# Reworking a nanobody interface on a UPF0122 protein

The starting design was a 126-residue nanobody set against a largely helical surface of the UPF0122 protein C7381_104121 from Tissierellia, with CDR3 making most of the contacts and CDR1 alongside it.

Target: MIEYFELGRLYDFYKELLTDRQREALDLYYNDDLTMIEIAEELGISKQAVSTNIKNGVSNLEKFEENLKLARNYYIIESAKDKLENLYNNSVKKKDLPTDVEEEIFAILSMLDEI

Starting nanobody: EVQLLESGGGLVQAGDSLRLSCAASGRTLSINIMGWFRQAPGKEREFVAAINLSGGSTYYADSVKGRFTISRDNAKNTVYLQMNSLKPEDTAIYYCAAGYFTRSSRAGLPDVYLYWGQGTQVTVSS

Predicted starting complex, target first:
């Protein structure tokens, strides 16, 4: 199974850690949907160099996530925010929790929005 | 790195069927399409069929429509090419390829495919 959506997230997190050539080639191939010949013309390099930069860029994005886990941690934080938002909204509607607990949940949600 | 492993080629008679397989392994998050190209002696490599790995949309060269079917097994990262009513003109080395694109008109362009298999020979005798 192939999950190319994850590549776009990795690129957004790590593109500044790629070499300029890798970033350029990846952006044109994955975001602008260009063929390797079109990218070669745009960048003034060979088609083989385009292919190499794309492959190395993808490999680097995967290594960055393996070591840094920014995308994984972002997903976990967003999931936690969603659960807290649900608790807060249900508590306001049903008055299931004391006011000081509701206020603390809201404060935590505000902190997580800073991330 | 994505690796593509083809299998299923061979020698058959005209009118026979043959099923090719291509298993993708490695770091597959970089691809959203897999397909088949073929190259007969003295000819340029030509598009045969492709399948989008997310939605399952399929694309075929006119020369094989109605005779060939591309399908996938997402549990195993494998695509298949079922080739029916084979003709001597189908004789070629068949290459599995994998890449990424969002526009369906790109499926037949070799230069959107980053990864290629080693090829498997299909020979159709009269």
């Amino acid at each position: 199974m192939i999950e190319y959506f994850e590549l776009g997230r990795l690129y957004d997190f790590y593109k500044e850690l790629l070499t300029d050539r890798q970033r350029e080639a990846l952006d044109l191939y994955y975001n602008d949907d260009l063929t390797m010949i079109e990218i070669a013309e745009e960048l003034g390099i060979s088609k083989q160099a385009v292919s190499t930069n794309i492959k190395n860029g993808v490999s680097n994005l995967e290594k960055f996530e393996e070591n840094l886990k920014l995308a994984r941690n972002y997903y976990i934080i967003e999931s936690a925010k969603d659960k807290l938002e649900n608790l807060y909204n249900n508590s306001v509607k049903k008055k299931d929790l004391p006011t000081d607990v509701e206020e603390e949940i809201f404060a935590i949600l505000s902190m997580l929005d800073e991330i | 790195e994505v690796q593509l492993l083809e299998s299923g080629g061979g020698l058959v008679q005209a009118g026979d069927s043959l099923r090719l397989s291509c298993a993708a392994s490695g770091r597959t998050l970089s691809i959203n399409i897999m397909g088949w190209f073929r190259q007969a002696p003295g000819k340029e490599r030509e598009f045969v069929a492709a399948i989008n790995l997310s939605g399952g949309s399929t694309y075929y060269a006119d020369s094989v429509k109605g005779r060939f079917t591309i399908s996938r097994d997402n549990a195993k990262n494998t695509v298949y090419l079922q080739m029916n009513s084979l003709k001597p003109e189908d004789t070629a080395i068949y290459y599995c390829a994998a890449g990424y694109f969002t526009r369906s008109s790109r499926a037949g362009l070799p230069d959107v495919y980053l990864y290629w298999g080693q090829g498997t020979q299909v020979t159709v005798s009269s």

All structures and effects of swaps below were computed, not measured. Numbering is sequential along each chain, not an antibody scheme, and every swap was in the nanobody.

## CDR1 and the body of CDR3

The first design changed leucine 29 to phenylalanine and phenylalanine 101 to tyrosine. Leu29 had rested on target Leu7 and Glu62, while Phe101 only grazed target Asp33. The variant was predicted to engage the target about as strongly as the start, which remained the running best. In a shifted pose, Phe29 met target Tyr4 and Glu62, and Tyr101 reached target Tyr29. Hydrogen bonds to target Tyr30 and Asp33 disappeared, perhaps cancelling those gains.

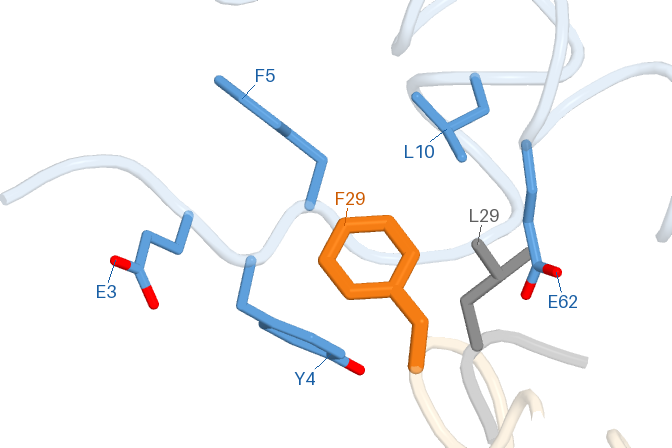
Leucine 29 to phenylalanine near target Tyr4 and Glu62, overlaid on the new pose, with the old side chain gray, the new orange and target residues blue. Each close-up shows one of several predicted models, with close polar atoms joined by dashes; the description keeps to bonds found in a majority of the models.

Next came leucine 53 to asparagine, serine 54 to glycine, tyrosine 100 to histidine and tyrosine 115 to threonine. The first two had no steady contacts, Tyr100 lay against target Tyr29 and Tyr30, and Tyr115 against target Lys55. For predicted binding, the set was detrimental. No reliable pose emerged; shrinking two contacting tyrosines was a plausible cause.

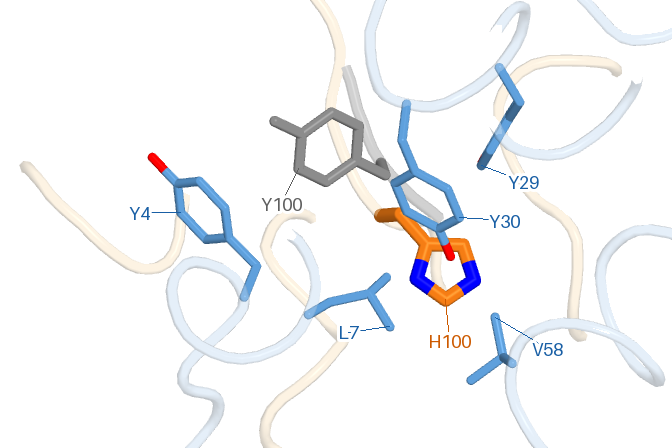
Tyrosine 100 to histidine, overlaid on the earlier pose near target Tyr29 and Tyr30.

Aspartate 111 to leucine was paired with leucine 114 to serine. Asp111 had formed a salt bridge with target Lys47 and a backbone hydrogen bond with target Met36. Leu114 had nestled among target Tyr29, Met36, Ile54 and Lys55. Predicted affinity went down, and the placement became uncertain. The pair removed both a charge partner and a hydrophobic contact, so either could have been responsible.

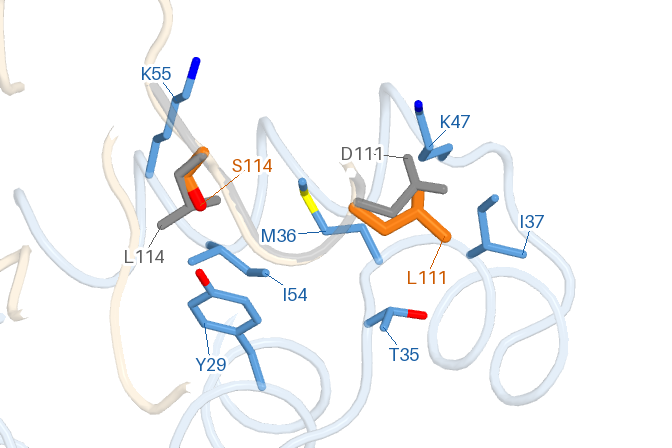
Aspartate 111 to leucine and leucine 114 to serine, overlaid on the earlier pose near target Met36, Lys47 and Ile54.

Another design took tyrosine 100 to asparagine and aspartate 111 to arginine, altering the residues facing the target's two tyrosines and its Lys47. Its modelled binding underperformed the running best, with no dependable pose. Arginine beside lysine could have brought repulsion, and asparagine offered much less packing surface than an aromatic ring.

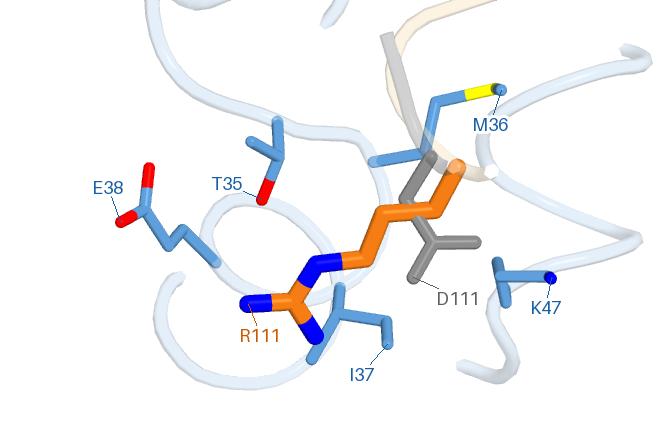
Aspartate 111 to arginine, overlaid on the earlier pose near target Ile37 and Lys47.

Leucine 29 to histidine was tried alone, at the contact with target Leu7 and Glu62. This variant was expected to engage the target about as strongly as the running best and was not kept. His29 leaned on target Tyr4 instead, suggesting that this position could trade partners at little cost.

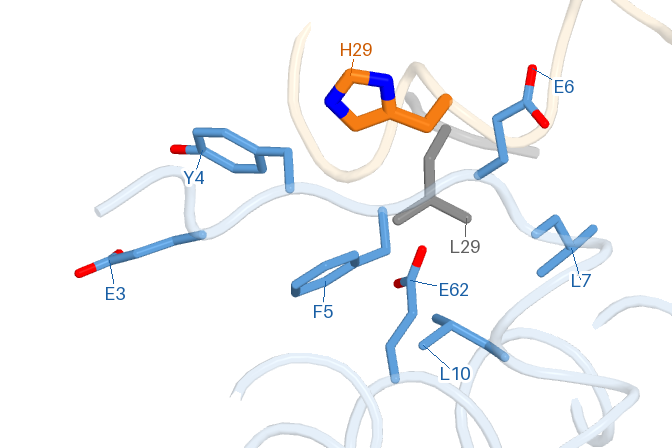
Leucine 29 to histidine near target Tyr4, Leu7 and Glu62.

## CDR2 and the neighboring loops

Leucine 29 to phenylalanine returned, now with glycine 55 to aspartate. Leu29 still touched target Leu7 and Glu62, and Gly55 had no regular partner. In the prediction, the pair was beneficial and became the running best. Phe29 lay against target Phe5 and Glu62, while Asp55 made no lasting contact. Nanobody Tyr100 traded target Tyr30 for Val58, and nanobody Arg106 bonded to the target's Asp33 backbone. Ring-on-ring packing may have helped, but the earlier Phe29 design had only tied, so phenylalanine alone could not take the credit.

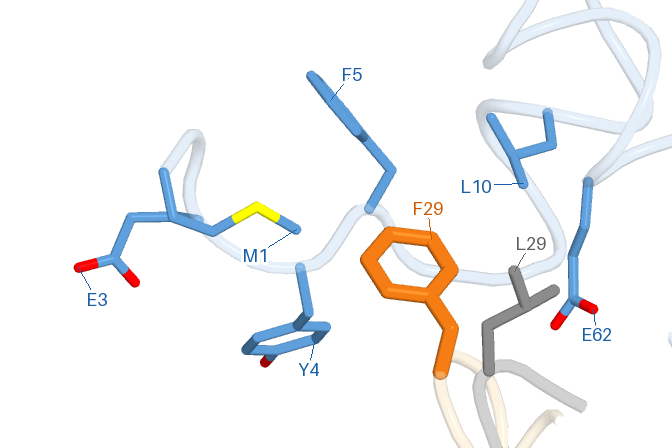
Leucine 29 to phenylalanine, overlaid on the new pose near target Phe5 and Glu62.

On that background came aspartate 111 to glutamate and tyrosine 115 to arginine. Asp111 had contacted target Thr35, Met36, Ile37 and Lys47, and Tyr115 had rested on target Lys55. Predicted affinity fell sharply, leaving no trustworthy pose. Glutamate kept the charge but may have been too long, while arginine put a positive charge near a lysine.

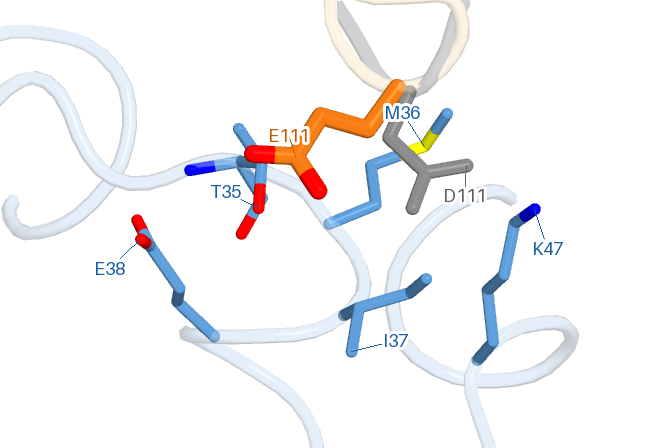
Aspartate 111 to glutamate, overlaid on the earlier pose near target Thr35, Ile37 and Lys47.

Serine 54 to asparagine changed a residue that just brushed target Tyr4. The variant's computed binding outperformed the running best, and it was carried forward. Asn54 had no consistent contact, though nanobody Arg27 gained target Val58 and Ser59 while losing Glu66. Any benefit was probably indirect, since the contacts did not clearly explain it.

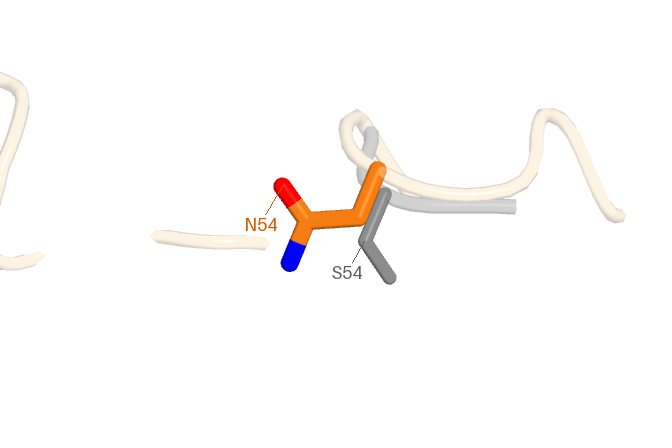
Serine 54 to asparagine, overlaid on the new pose, with no target residue close enough to draw.

Asparagine 32 to arginine lengthened a CDR1 residue that had no stable partner. The variant was predicted to engage the target less strongly than the running best. Arg32 hydrogen-bonded to the backbone of target Phe5, but nanobody Arg27 left target Val58 and Ser59 for Glu66. In this setting, the new bond apparently did not pay for the rearrangement.

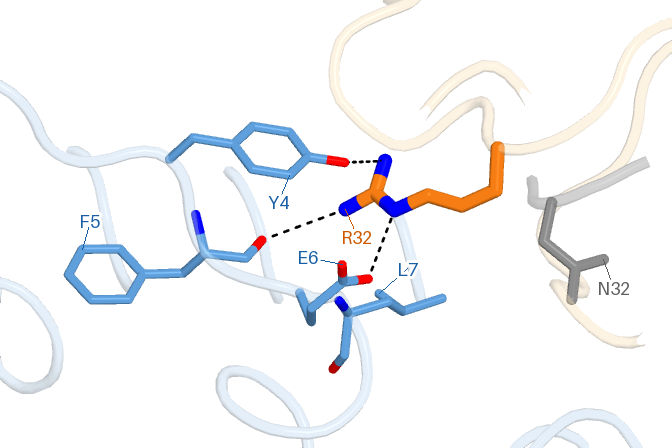
Asparagine 32 to arginine near target Phe5 and Glu6.

## Along the target's helices

One design combined phenylalanine 29 to leucine, tyrosine 100 to glutamate, aspartate 111 to glutamate and leucine 114 to tyrosine. Phe29 had by then touched target Phe5, Leu7, Leu10, Val58 and Glu62. The others faced the target's tyrosine pair, Lys47 and the Met36/Ile54 patch, respectively. For modelled binding, this was strongly detrimental. The pose was unresolved, and with so much changed, no single swap could be blamed.

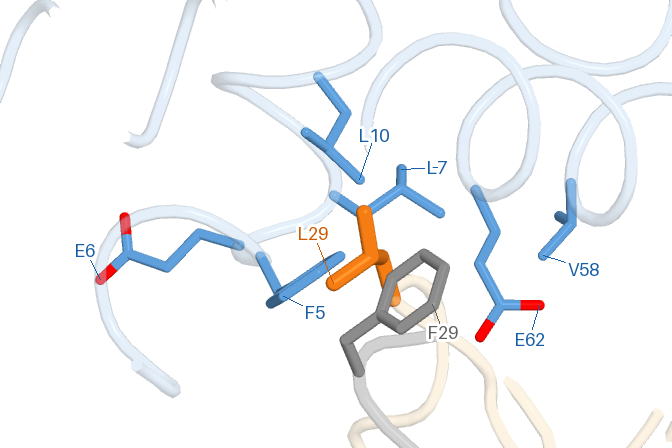
Phenylalanine 29 to leucine, overlaid on the earlier pose near target Phe5, Leu7 and Val58.

Then came arginine 27 to tyrosine, serine 30 to glycine, arginine 106 to glutamine and leucine 114 to aspartate. The arginines had formed salt bridges with target Glu62 and Glu38, respectively. Ser30 had touched target Tyr30 and Val58, and Leu114 the Met36/Ile54 patch. Predicted affinity dropped steeply, with no convincing placement. Putting a charge against that greasy patch was one likely cost, and losing the salt bridges another possibility.

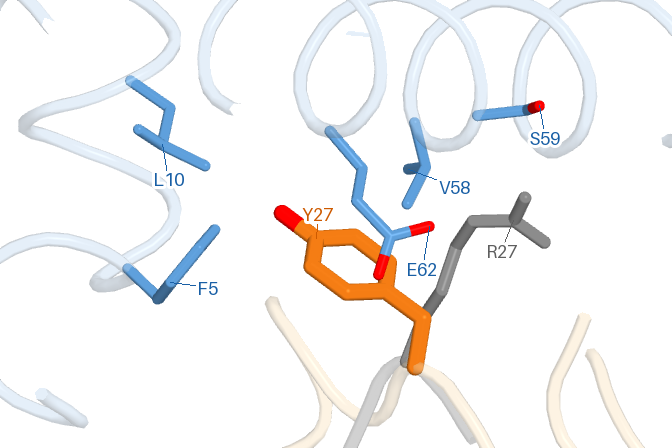
Arginine 27 to tyrosine, overlaid on the earlier pose near target Val58, Ser59 and Glu62.

Tyrosine 100 to leucine, on its own, replaced the ring lying against target Tyr29 and Tyr30. Computed binding fell far short of the running best. Leu100 kept the backbone hydrogen bond to target Tyr29 and packed against it and Leu7, but no longer reached Tyr30. Several CDR1 contacts also vanished. Hydrophobicity alone seemed insufficient, pointing to tyrosine's broad ring or its hydroxyl.

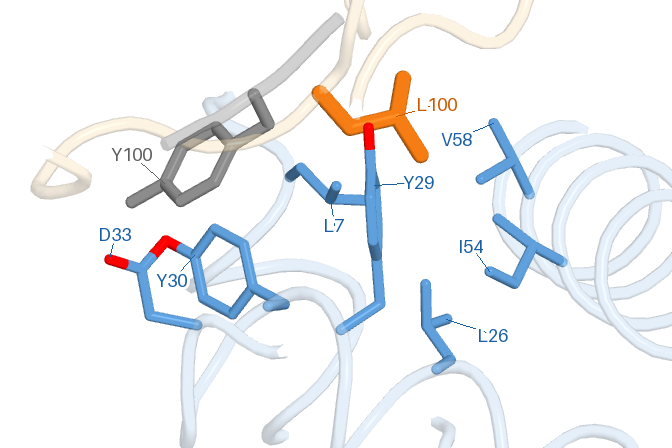
Tyrosine 100 to leucine near target Leu7, Tyr29 and Tyr30.

Leucine 114 to tyrosine was also tested singly, where leucine had sat among target Met36, Ser51, Ile54 and Lys55. The variant was predicted to engage the target far less strongly than the running best. It had no reliable pose, and the longer, rigid side chain probably fitted poorly in a space suited to leucine.

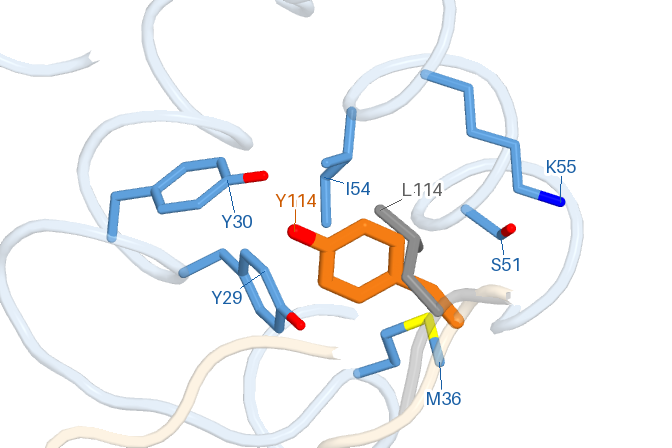
Leucine 114 to tyrosine, overlaid on the earlier pose near target Met36, Ser51 and Ile54.

Aspartate 111 to leucine, alone this time, changed the residue touching target Met36 and Ile37 and paired with Lys47. For expected binding, it was severely detrimental, and the placement was again uncertain. Leucine is roughly aspartate's shape without the charge, so the carboxylate probably mattered more than extra hydrophobic surface near target Ile37.

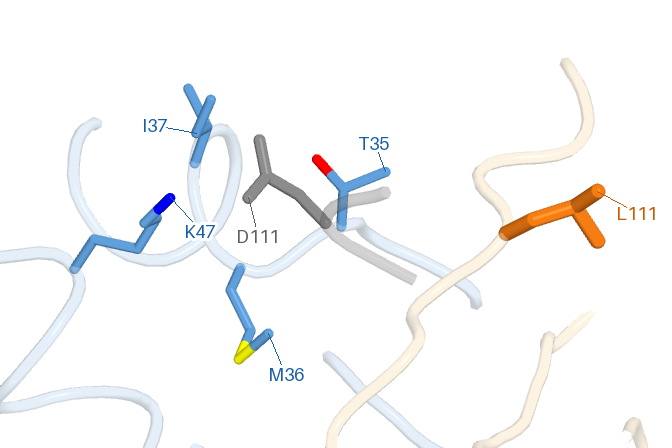
Aspartate 111 to leucine, overlaid on the earlier pose near target Ile37 and Lys47.

## CDR1 and the flanks of CDR3

A CDR1 design combined arginine 27 to leucine, phenylalanine 29 to leucine, asparagine 32 to arginine and isoleucine 33 to threonine. Arg27 had engaged target Val58, Ser59 and Glu62, and Phe29 the patch around target Phe5 and Leu7. The other two had no steady contacts. Predicted affinity went up, making this the running best.

The pose shifted, with Leu27 and Thr33 making no regular contact, Leu29 touching target Phe5, and Arg32 bonding to that residue's backbone. Nanobody Thr28 and Ser30 now both hydrogen-bonded to target Glu62. Arg32 had hurt on its own, so the gain probably came from the loop settling differently as a whole.

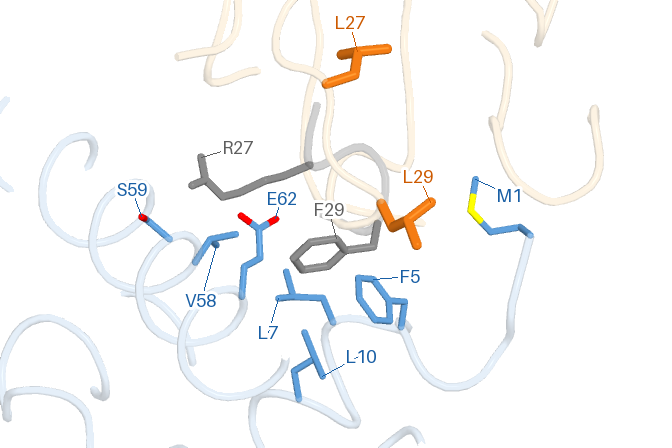
Arginine 27 to leucine and phenylalanine 29 to leucine near target Phe5, Val58 and Glu62.

Serine 30 to isoleucine came with glycine 99 to asparagine, arginine 106 to aspartate and tyrosine 115 to tryptophan. Ser30 had bonded to target Glu62, Gly99 had skimmed target Tyr29, Arg106 had paired with target Asp33, and Tyr115 had lain on target Lys55. Modelled binding greatly underperformed the running best, without a credible pose. Placing aspartate opposite aspartate and removing serine's hydroxyl were both plausible causes.

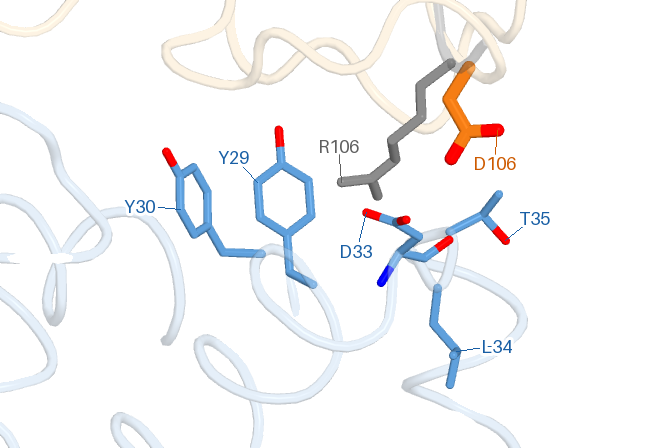
Arginine 106 to aspartate, overlaid on the earlier pose near target Asp33 and Leu34.

Phenylalanine 101 to tryptophan was paired with leucine 114 to tryptophan. Phe101 had lightly touched target Tyr29 and Tyr30, while Leu114 sat among target Tyr29, Met36, Ile54 and Lys55. The variant was predicted to engage the target much less strongly than the running best, and no pose was dependable. Crowding at 114 would fit the tyrosine result, though Trp101 may have contributed.

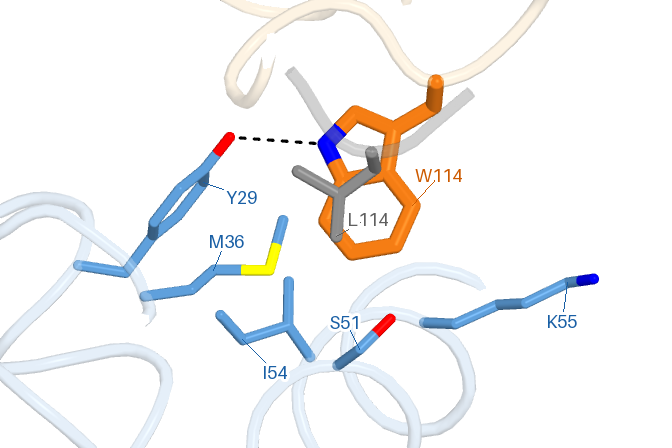
Leucine 114 to tryptophan near target Tyr29, Met36 and Ile54.

## The interface as a whole

The overall best was the design with the reworked CDR1. It carried Leu27, Arg32, Thr33, Asn54 and Asp55, with position 29 back at leucine and CDR3 unchanged. Its predicted binding was far better than the start's, although the modelled interface was only moderately confident.

Final nanobody: EVQLLESGGGLVQAGDSLRLSCAASGLTLSIRTMGWFRQAPGKEREFVAAINLNDGSTYYADSVKGRFTISRDNAKNTVYLQMNSLKPEDTAIYYCAAGYFTRSSRAGLPDVYLYWGQGTQVTVSS

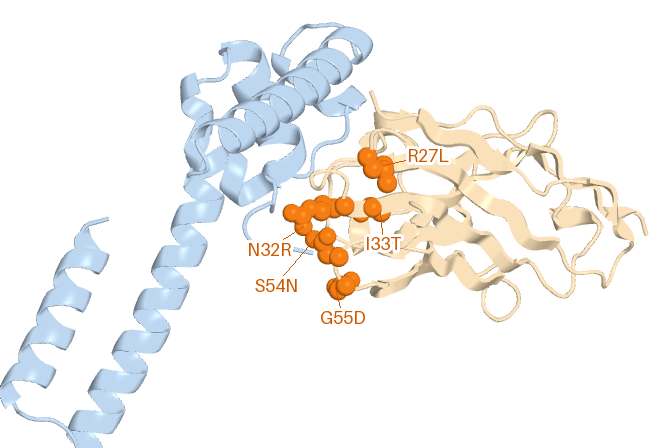
The final complex, with the target pale blue, the nanobody pale orange and side chains that differ from the start as orange spheres.

The predictions favored three CDR3 anchors, each supported by a single swap: tyrosine at 100 against target Tyr29, aspartate at 111 facing target Lys47, and leucine at 114 against target Met36 and Ile54. Less directly, they supported arginines at 103 and 106 near target Asp33, and tyrosine at 115 over target Lys55.

CDR1 was more adaptable, and the favored arrangement offered target Glu62 small hydroxyl side chains at 28 and 30, with a hydrophobic residue at 29 against target Phe5. Arg32 was favored only alongside neighboring swaps, and the polar CDR2 residues had no clear direct role. The changes to avoid, by these predictions, were smaller side chains at 100, loss of the short acid at 111, bulky rings or polar residues at 114, and probably any charge facing a like charge on the target.